# Side-chain replacements in a nanobody designed against centromere protein M

Target, centromere protein M: MAVLRPQDQLPGLNTATILLVGTEDALLQQLADSMLKEDCASDLKVHLAQSLPLPSNVTRPRIDLIVFVVNLHSKYSLQNVEESLRHVDAAFFLGKVGFLATGAGRDSHCSVHRNTVLRLAQAYRSPLLFCDLEVDSFRVSMAQRLVRMLQVCAGHVPGVSALNLLSLMGSSENPSAEGL

Starting nanobody (numbered sequentially, not by an antibody scheme): QVQLVETGGGLVQAGGSLRLSCAASGRTFSFYSMAWFRQAPGTEREFVALITSSGSTNYADSVKGRFVISRDNDKNMAYLQMNSLKSEDTAIYYCGASLIEIYSGPSSRDFISYWGQGTQVTVSS

Predicted complex (target, then binder):
Amino acid sequence: MAVLRPQDQLPGLNTATILLVGTEDALLQQLADSMLKEDCASDLKVHLAQSLPLPSNVTRPRIDLIVFVVNLHSKYSLQNVEESLRHVDAAFFLGKVGFLATGAGRDSHCSVHRNTVLRLAQAYRSPLLFCDLEVDSFRVSMAQRLVRMLQVCAGHVPGVSALNLLSLMGSSENPSAEGL
Amino acid sequence: QVQLVETGGGLVQAGGSLRLSCAASGRTFSFYSMAWFRQAPGTEREFVALITSSGSTNYADSVKGRFVISRDNDKNMAYLQMNSLKSEDTAIYYCGASLIEIYSGPSSRDFISYWGQGTQVTVSS
């Protein structure tokens, strides 16, 4: 069983690699595309997985940031993330993991309560973001934010470490109030 | 900034085999995930196979067990070994490169960054 660990291989000098984990295949691909379209100095790479662990027949990839995507309209999505978290090395939870909840703004009838995801993120000492990824402008803004987070986690921002990531994200967990 | 050229297409009898090659030019070939798509007349390009930069593979259900994707990073080559060919495999086959590594399920054609020009495969009955 392959356990993801930071720094399993020597990184490229300018490479920044994110792993998106979640059951929303189309939304993850759209988010990845939006991230790759961002103009930045880092050579970005995106890995998409429905769940962890990754297939055992591969060399473990170098991952700088893991983002778990939860659909608030799917209890299966939450359960899948909860199970996947068990396969992540503890060192990632020192600022190299984030949670992204989608579906909060579509209607009030969510299968997963926001507080459930908040408590999950708190239990793993990781930031939680909200974004309705189906809305193009929100997805593009979130992609920009994720690229900045990824560059920090990859060590591409001088004087800033992954442990500083939480302070860079601010205290707000309401995407409609952030103003982007 | 990678250019891709497919070779190895041709005419083959049903039940036969064919190996497609995709030559890449440019730096950082080992950084990309490589994929094969195919397009029959009057249809959209459909996913065939993907190999990630770390060697993980995915296949369309219609080709599982018959097709094998591989890569040789030293030669900047990706390959598609096609066995037990059927008439429905007749199509133009395209090599693609992506910065998105997918470990489960098919890749969308919309997320391929670079395409080759295609090579024709024709399977006769």
């Amino acid at each position: 069983m392959a356990v993801l660990r930071p720094q399993d291989q020597l990184p490229g000098l300018n490479t920044a690699t994110i792993l998106l984990v979640g059951t929303e295949d189309a939304l993850l691909q759209q988010l990845a595309d939006s991230m790759l379209k961002e103009d930045c100095a880092s050579d970005l790479k995106v890995h998409l997985a429905q769940s962890l662990p990754l297939p055992s027949n591969v060399t473990r990839p170098r991952i700088d940031l893991i983002v778990f995507v939860v659909n608030l309209h799917s209890k299966y999505s939450l359960q899948n993330v909860e199970e996947s978290l068990r396969h992540v090395d503890a060192a990632f939870f020192l600022g190299k993991v984030g949670f992204l909840a989608t579906g909060a703004g579509r209607d009030s009838h969510c299968s997963v309560h926001r507080n459930t995801v908040l408590r999950l993120a708190q239990a793993y000492r990781s930031p939680l973001l909200f974004c309705d990824l189906e809305v193009d402008s929100f997805r593009v803004s979130m992609a920009q934010r994720l690229v900045r987070m990824l560059q920090v986690c990859a060590g591409h921002v001088p004087g800033v470490s992954a442990l500083n990531l939480l302070s860079l994200m601010g205290s707000s967990e309401n995407p409609s109030a952030e103003g982007l | 900034q990678v250019q891709l050229v497919e070779t190895g297409g041709g005419l083959v009898q049903a039940g036969g085999s064919l190996r497609l090659s995709c030559a890449a030019s440019g730096r950082t070939f080992s950084f990309y995930s490589m994929a094969w798509f195919r397009q029959a007349p009057g249809t959209e390009r459909e996913f065939v196979a993907l190999i990630t930069s770390s060697g993980s593979t995915n296949y369309a259900d219609s080709v599982k067990g018959r097709f094998v994707i591989s890569r040789d990073n030293d030669k900047n080559m990706a390959y598609l070994q096609m066995n037990s060919l059927k008439s429905e495999d007749t199509a133009i086959y395209y090599c693609g490169a992506s910065l998105i590594e997918i470990y489960s399920g098919p890749s969308s054609r919309d997320f391929i960054s670079y395409w080759g020009q295609g090579t024709q495969v024709t399977v006769s009955s």

All structures and binding changes described here are computational predictions, not experimental observations.

## Phenylalanine 31 to tryptophan and glutamate 101 to leucine

In the starting design, the first reference, Phe31 of CDR1 lay against target Thr15 and Lys45. Glu101 of CDR3 formed a salt bridge with Lys45, contacted target His47, and made backbone hydrogen bonds with target Val46 and Leu48. The variant was predicted to bind much more weakly. It could not be placed reliably, possibly because leucine cannot pair with the lysine's charge, although the bulkier tryptophan may have contributed.

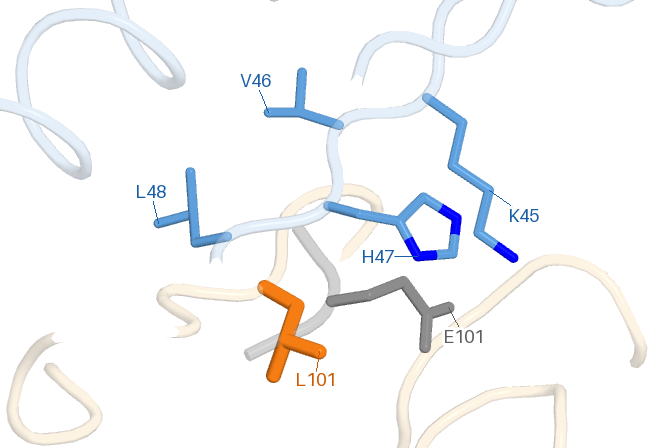
Glutamate 101 to leucine, overlaid on the reference pose, with the old side chain gray, the new one orange and target Lys45 to Leu48 blue. These views use one predicted model apiece and draw its polar contacts as dashes; the description keeps to bonds found in a majority of the models.

## Serine 56 to aspartate and isoleucine 102 to valine

Ser56 of CDR2 touched target Val58, and Ile102 of CDR3 touched target Gln29 and Leu48. The pair gave a predicted gain and became the reference. Asp56 kept Val58 and hydrogen-bonded to target Thr59, including its backbone, while Val102 kept only Leu48. Binder Arg27 also gained a salt bridge with target Asp43. The added polar bonds plausibly outweighed the lost packing.

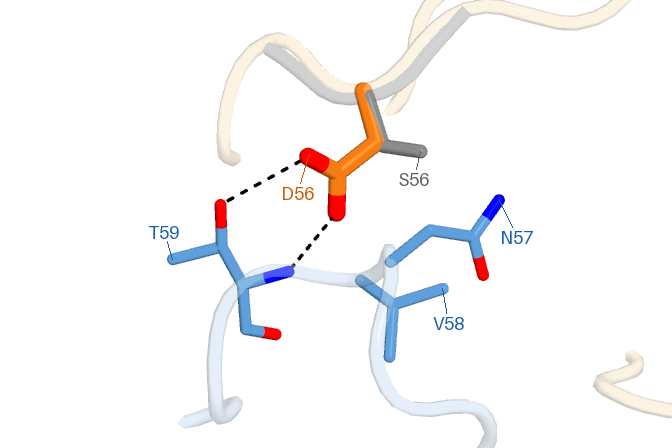
Serine 56 to aspartate near target Val58 and Thr59, with the old binder overlaid on the new pose.

## Threonine 28 to glycine and phenylalanine 31 to tyrosine

In CDR1, Thr28 grazed target Asp43, while Phe31 now contacted target Thr15 and Asp43 to Lys45. These replacements were expected to hurt. Tyr31 reached target Leu13 and hydrogen-bonded to Thr15 but no longer packed against Leu44 or Lys45. Gly28 made no lasting contact, and binder Arg27 lost its salt bridge, suggesting a less well seated loop.

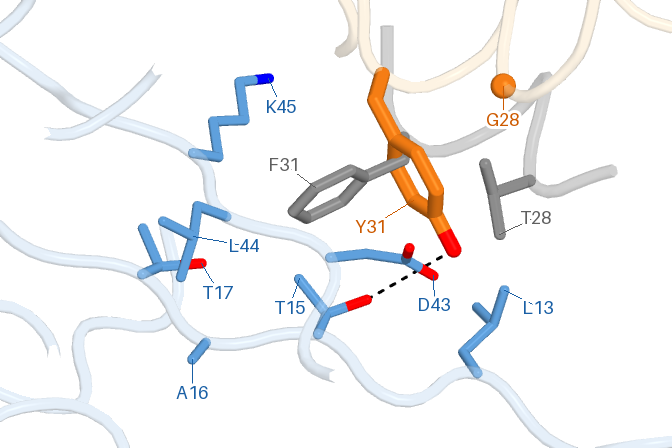
Phenylalanine 31 to tyrosine and threonine 28 to glycine, with target Leu13, Thr15 and Asp43 to Lys45.

## Arginine 27 to asparagine and glutamate 101 to serine

Arg27 and Glu101 formed salt bridges with target Asp43 and Lys45, respectively. A large loss was predicted. No dependable binding mode emerged, perhaps because neither neutral side chain could sustain those charge pairs.

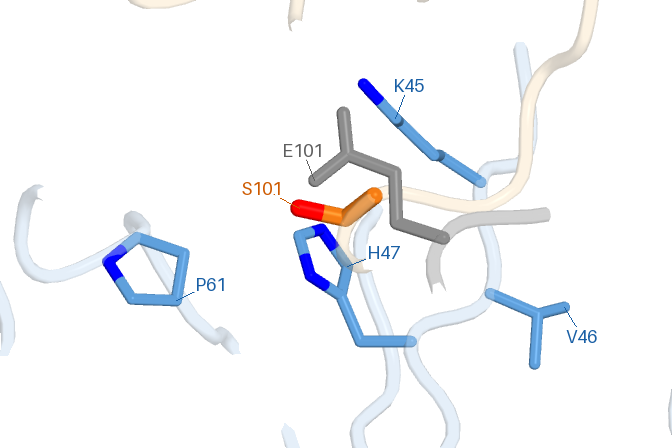
Glutamate 101 to serine, overlaid on the reference pose near target Lys45 to His47.

## Glutamate 101 to glutamine and phenylalanine 111 to asparagine

Glu101 paired with target Lys45, and Phe111 of CDR3 rested on target Gln29. Predicted binding was much weaker. The complex was too uncertain to interpret. Glutamine preserves glutamate's shape, which pointed to a need for the charge, but an aromatic ring was removed too.

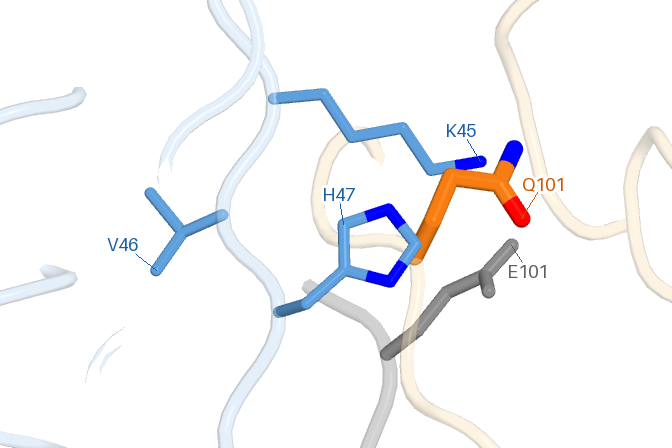
Glutamate 101 to glutamine, overlaid on the reference pose near target Lys45 to His47.

## Serine 53 to aspartate and tyrosine 103 to leucine

Ser53 of CDR2 hydrogen-bonded to target Lys45. Tyr103 of CDR3 hydrogen-bonded to target His47 and the Leu48 backbone, and covered Ala49, Leu54, Pro55 and Val58. The variant was predicted to bind more weakly. Asp53 formed a salt bridge with Lys45, but Leu103, despite reaching target Pro61, gave up the His47 hydrogen bond and contact with Ala49, Pro55 and Val58. That broad patch probably suited a ring better.

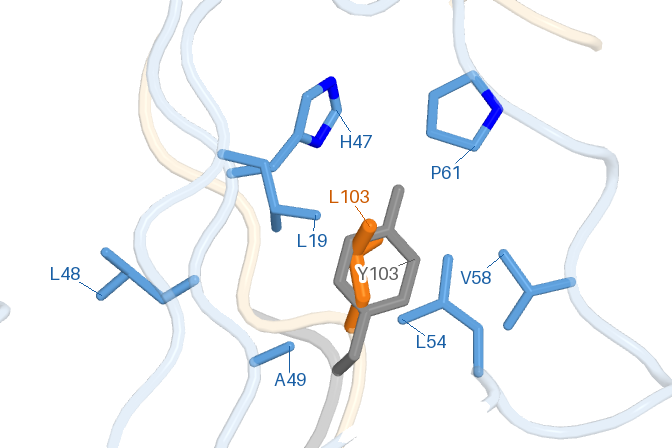
Tyrosine 103 to leucine, with target His47, Ala49, Leu54, Val58 and Pro61.

## Serine 33 to glutamate and glutamate 101 to tyrosine

Ser33 of CDR1 only brushed target Lys45, the salt-bridge partner of Glu101. The pair was expected to hurt greatly. No credible pose was found, so an acid at position 33 apparently could not stand in for Glu101, at least alongside a bulky tyrosine.

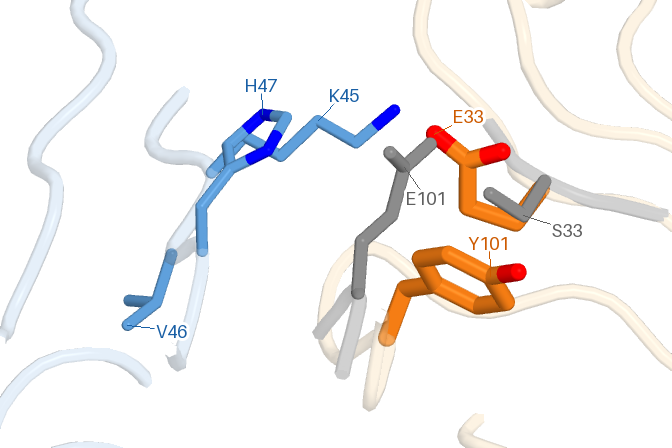
Serine 33 to glutamate and glutamate 101 to tyrosine, overlaid on the reference pose near target Lys45 to His47.

## Phenylalanine 31 to isoleucine and phenylalanine 111 to tyrosine

Phe31 lay against target Thr15 and Asp43 to Lys45, and Phe111 against target Gln29. This variant was predicted to bind more tightly and became the reference. Ile31 kept Thr15, Asp43 and a backbone hydrogen bond to Lys45, and Tyr111 stayed on Gln29. Binder Thr28 gained a hydrogen bond to Asp43, so the smaller residue may have let CDR1 settle better.

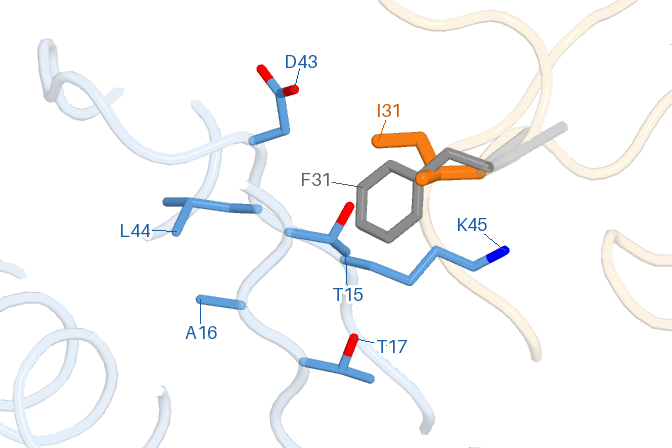
Phenylalanine 31 to isoleucine, with target Thr15 and Asp43 to Lys45.

## Serine 104 to lysine and tyrosine 111 to phenylalanine

In CDR3, Ser104 contacted target Gln50 and Tyr111 contacted target Gln29. The result was a large predicted loss. The binder's position was uncertain, leaving no contacts to explain it. Earlier references had tolerated Phe111, making the long, positive Lys104 the likelier cause.

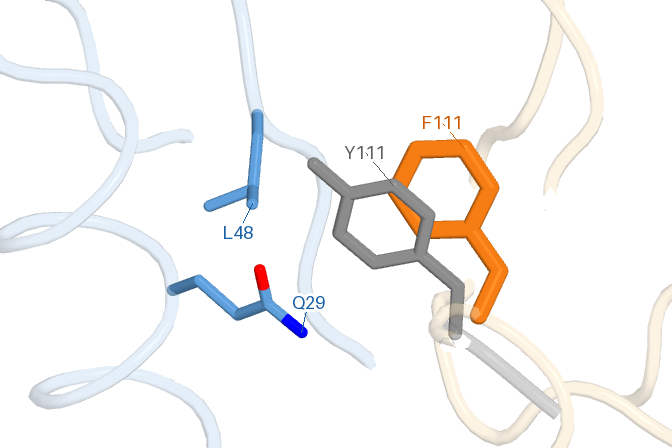
Tyrosine 111 to phenylalanine, overlaid on the reference pose near target Gln29 and Leu48.

## Threonine 28 to valine and glutamate 101 to proline

Thr28 hydrogen-bonded to target Asp43, while Glu101 engaged target Lys45 and the adjoining backbone. Much weaker binding was predicted, with no reliable pose. Valine lacks the hydroxyl, and proline lacks both the charge and the backbone NH used in strand pairing, so both could have contributed.

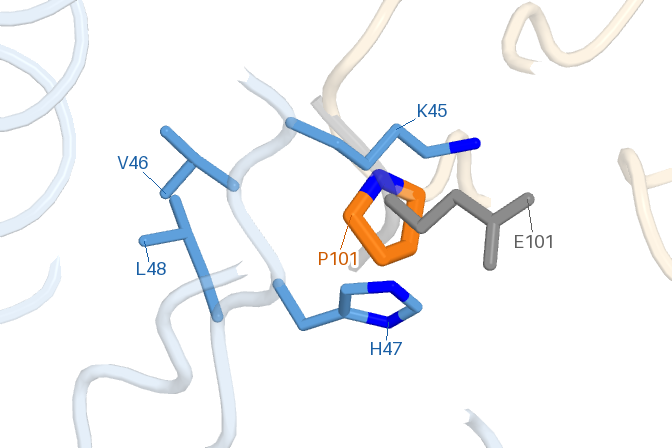
Glutamate 101 to proline, overlaid on the reference pose near target Lys45 to Leu48.

## Glutamate 101 to tyrosine and valine 102 to leucine

Glu101 bridged to target Lys45, and Val102 touched target Leu48. These replacements were expected to hurt considerably. Tyr101 retained the backbone pairing and Leu102 retained Leu48, but the salt bridge vanished, the binder shifted, and its Ile31 lost the backbone bond to Lys45. Strand pairing alone seemed insufficient to hold the pose.

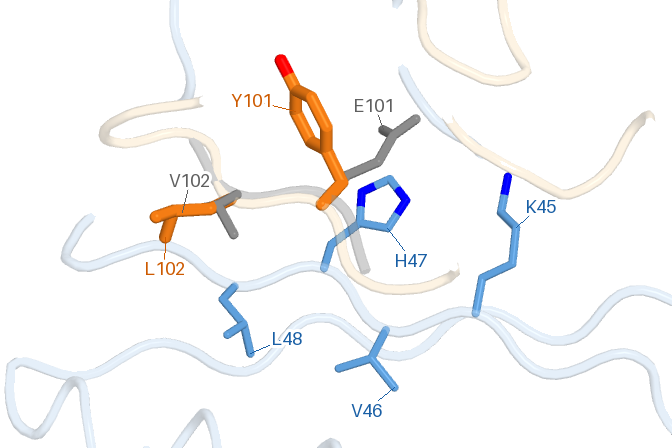
Glutamate 101 to tyrosine and valine 102 to leucine, with target Lys45 to Leu48.

## Serine 54 to glycine and aspartate 56 to threonine

In CDR2, Ser54 leaned on target Thr59, while Asp56 hydrogen-bonded to it and packed against both it and Val58. A loss was predicted. Thr56 preserved the hydrogen bonds, but both positions lost packing on Thr59, and binder Thr28 lost its bond to target Asp43. A looser fit was the likely reason.

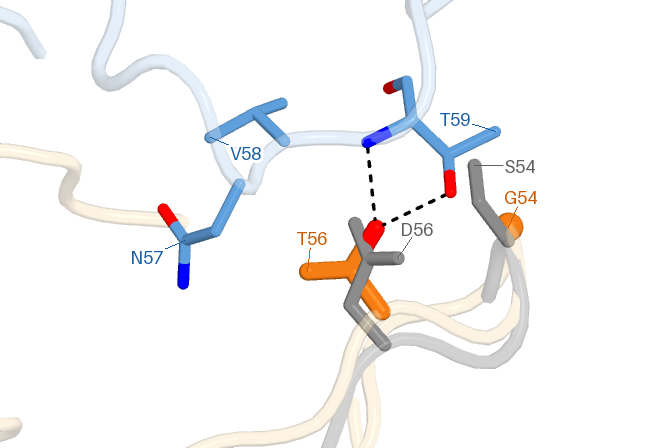
Serine 54 to glycine and aspartate 56 to threonine, with target Asn57 to Thr59.

## Threonine 28 to serine and glutamate 101 to methionine

Thr28 bonded to target Asp43, and Glu101 to target Lys45. The variant was predicted to bind far more weakly. Ser28 preserved its hydrogen bond, and Met101 kept the backbone pairing and contact with target His47, yet the pose moved. The missing salt bridge was the most plausible cause.

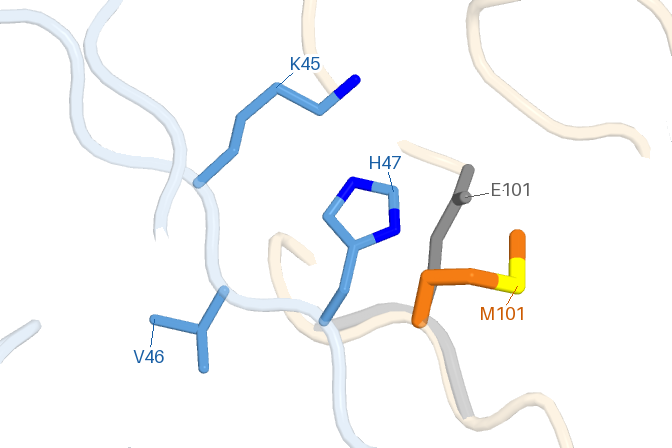
Glutamate 101 to methionine, with target Lys45 to His47.

## Leucine 99 to tryptophan and aspartate 110 to tyrosine

In CDR3, Leu99 packed against target Leu36 and paired with the Val46 backbone, while Asp110 grazed target Gln29. The predicted loss was large. Trp99 kept the leucine's contacts, Tyr110 found no stable partner, and binder Tyr111 left Gln29. The added bulk may have disturbed the loop, though the contacts did not explain so large an effect.

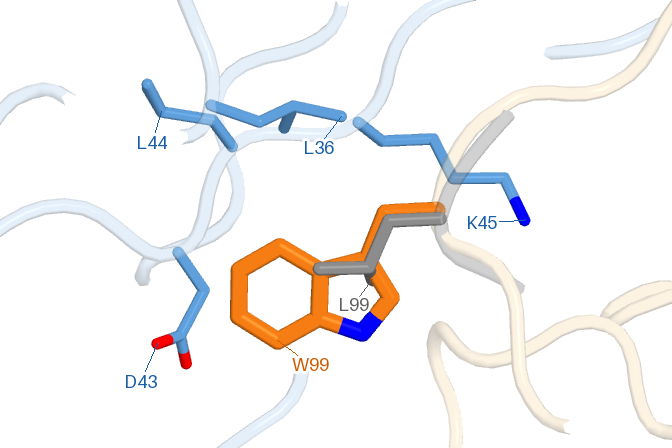
Leucine 99 to tryptophan, with target Leu36 and Asp43 to Lys45.

## Serine 33 to aspartate and valine 102 to serine

Ser33 lay at the margin of target Lys45, and Val102 rested on target Leu48. The pair was expected to help and was carried forward as the reference. Asp33 added a salt bridge to Lys45, with which binder Glu101 kept its own bridge but lost packing. Ser102 largely withdrew from Leu48, and binder Tyr111 took up contact there. The extra charge pair probably helped, although neither replacement was tested alone.

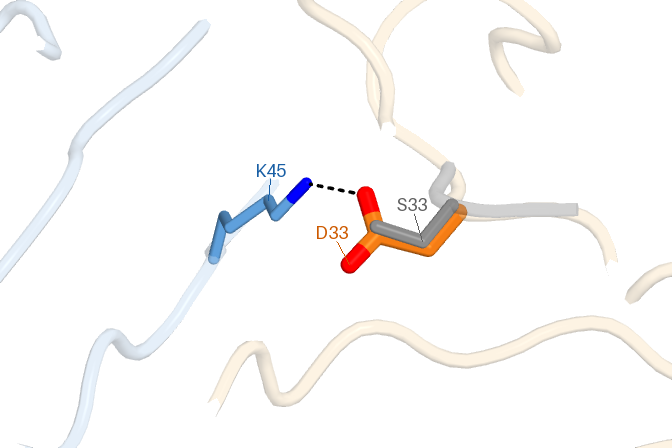
Serine 33 to aspartate, with target Lys45.

## Serine 104 to aspartate and serine 113 to glycine

Ser104 now only skimmed target Asp25, Leu48 and Gln50, and Ser113 of CDR3 had no persistent target contact. Predicted binding was essentially unchanged, and the reference was retained. Asp104 packed against Gln50 and hydrogen-bonded to its backbone, while Gly113 remained disengaged. The cost of desolvating the acid may have offset the new bond.

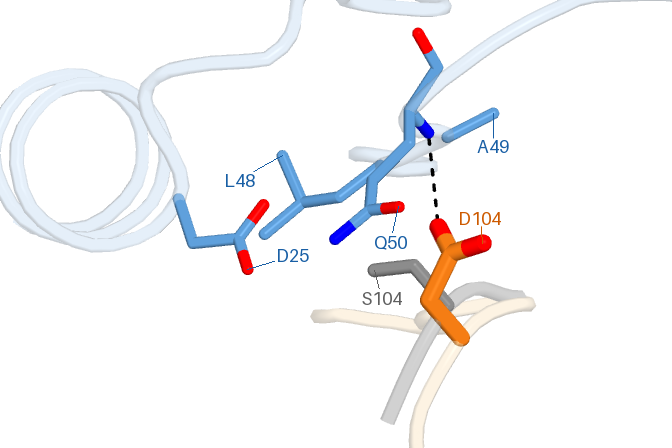
Serine 104 to aspartate, with target Asp25 and Leu48 to Gln50.

## Aspartate 56 to tyrosine and isoleucine 100 to threonine

Asp56 held target Val58 and Thr59, while Ile100 of CDR3 sat among target Ala32, Leu36 and Leu48. Binding was predicted to be far weaker. Tyr56 touched only target Asn57, and Thr100 only Leu48. Binder Ser54 also lost Thr59, and Tyr111 lost Leu48. A polar anchor and a hydrophobic one had apparently been weakened together.

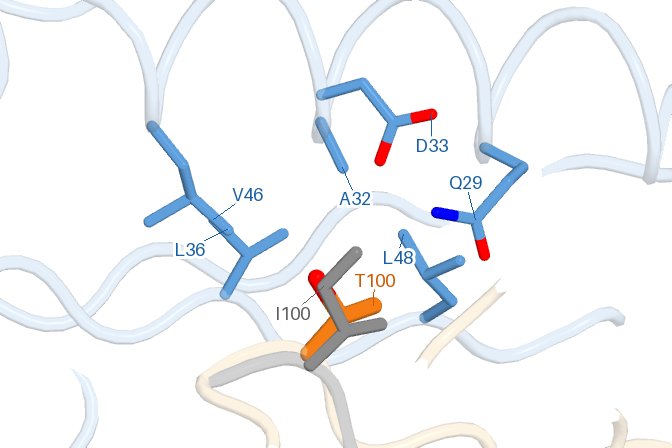
Isoleucine 100 to threonine, with target Ala32, Leu36 and Leu48.

## Leucine 99 to phenylalanine and isoleucine 100 to leucine

Leu99 and Ile100 both contacted target Leu36, with Ile100 also reaching Ala32 and Leu48. This pair gave a large predicted loss. Phe99 preserved its position's contacts, but Leu100 traded the helix residues Ala32 and Leu36 for target Val46, and binder Tyr111 lost Leu48. Shape, as well as hydrophobicity, seemed to matter here.

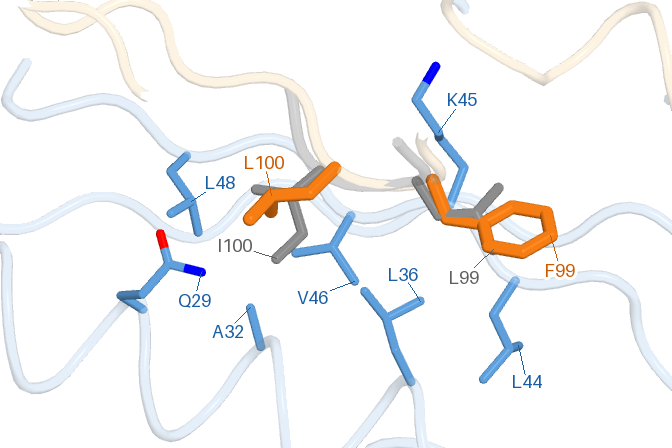
Leucine 99 to phenylalanine and isoleucine 100 to leucine, with target Ala32, Leu36, Val46 and Leu48.

## The final design and the target's preferences

The best design combined phenylalanine 31 to isoleucine, serine 33 to aspartate, serine 56 to aspartate, isoleucine 102 to serine (by way of valine) and phenylalanine 111 to tyrosine. It was predicted to bind much more tightly than the start, with a confidently modelled interface.

Final nanobody: QVQLVETGGGLVQAGGSLRLSCAASGRTFSIYDMAWFRQAPGTEREFVALITSSGDTNYADSVKGRFVISRDNDKNMAYLQMNSLKSEDTAIYYCGASLIESYSGPSSRDYISYWGQGTQVTVSS

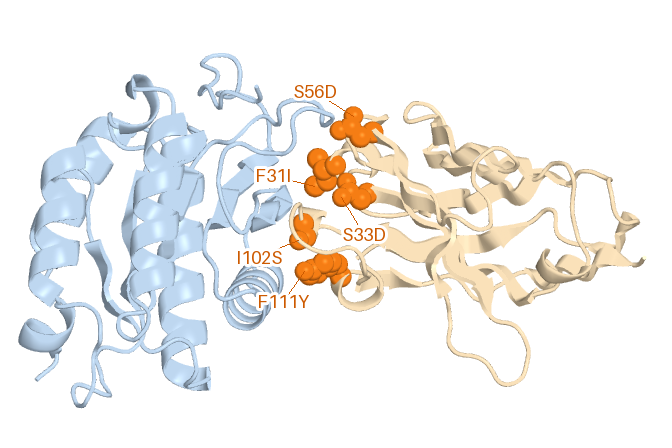
The final complex, with the target pale blue, the binder pale orange and side chains differing from the start as orange spheres.

Because replacements came in pairs, the preferences of single positions were inferred. The predictions favored a CDR3 whose residues 99, 101 and 103 paired with the target backbone at Val46 and Leu48, with acids at binder positions 101 and 33 facing target Lys45. Every variant lacking Glu101 showed a large predicted loss. Binder Leu99 and Ile100 suited the hydrophobic surface around target Leu36, and Tyr103 the patch from target His47 to Val58.

At the edges, the predictions favored binder Arg27, Thr28 and a compact Ile31 around target Asp43, Ser54 and Asp56 at target Thr59, and Tyr111 over target Gln29 and Leu48, beside a small residue at 102. They disfavored variants that removed the charge at binder position 101, put aromatics at 56 or 99, reshaped Ile100, replaced the ring at 103 with leucine or placed lysine at 104.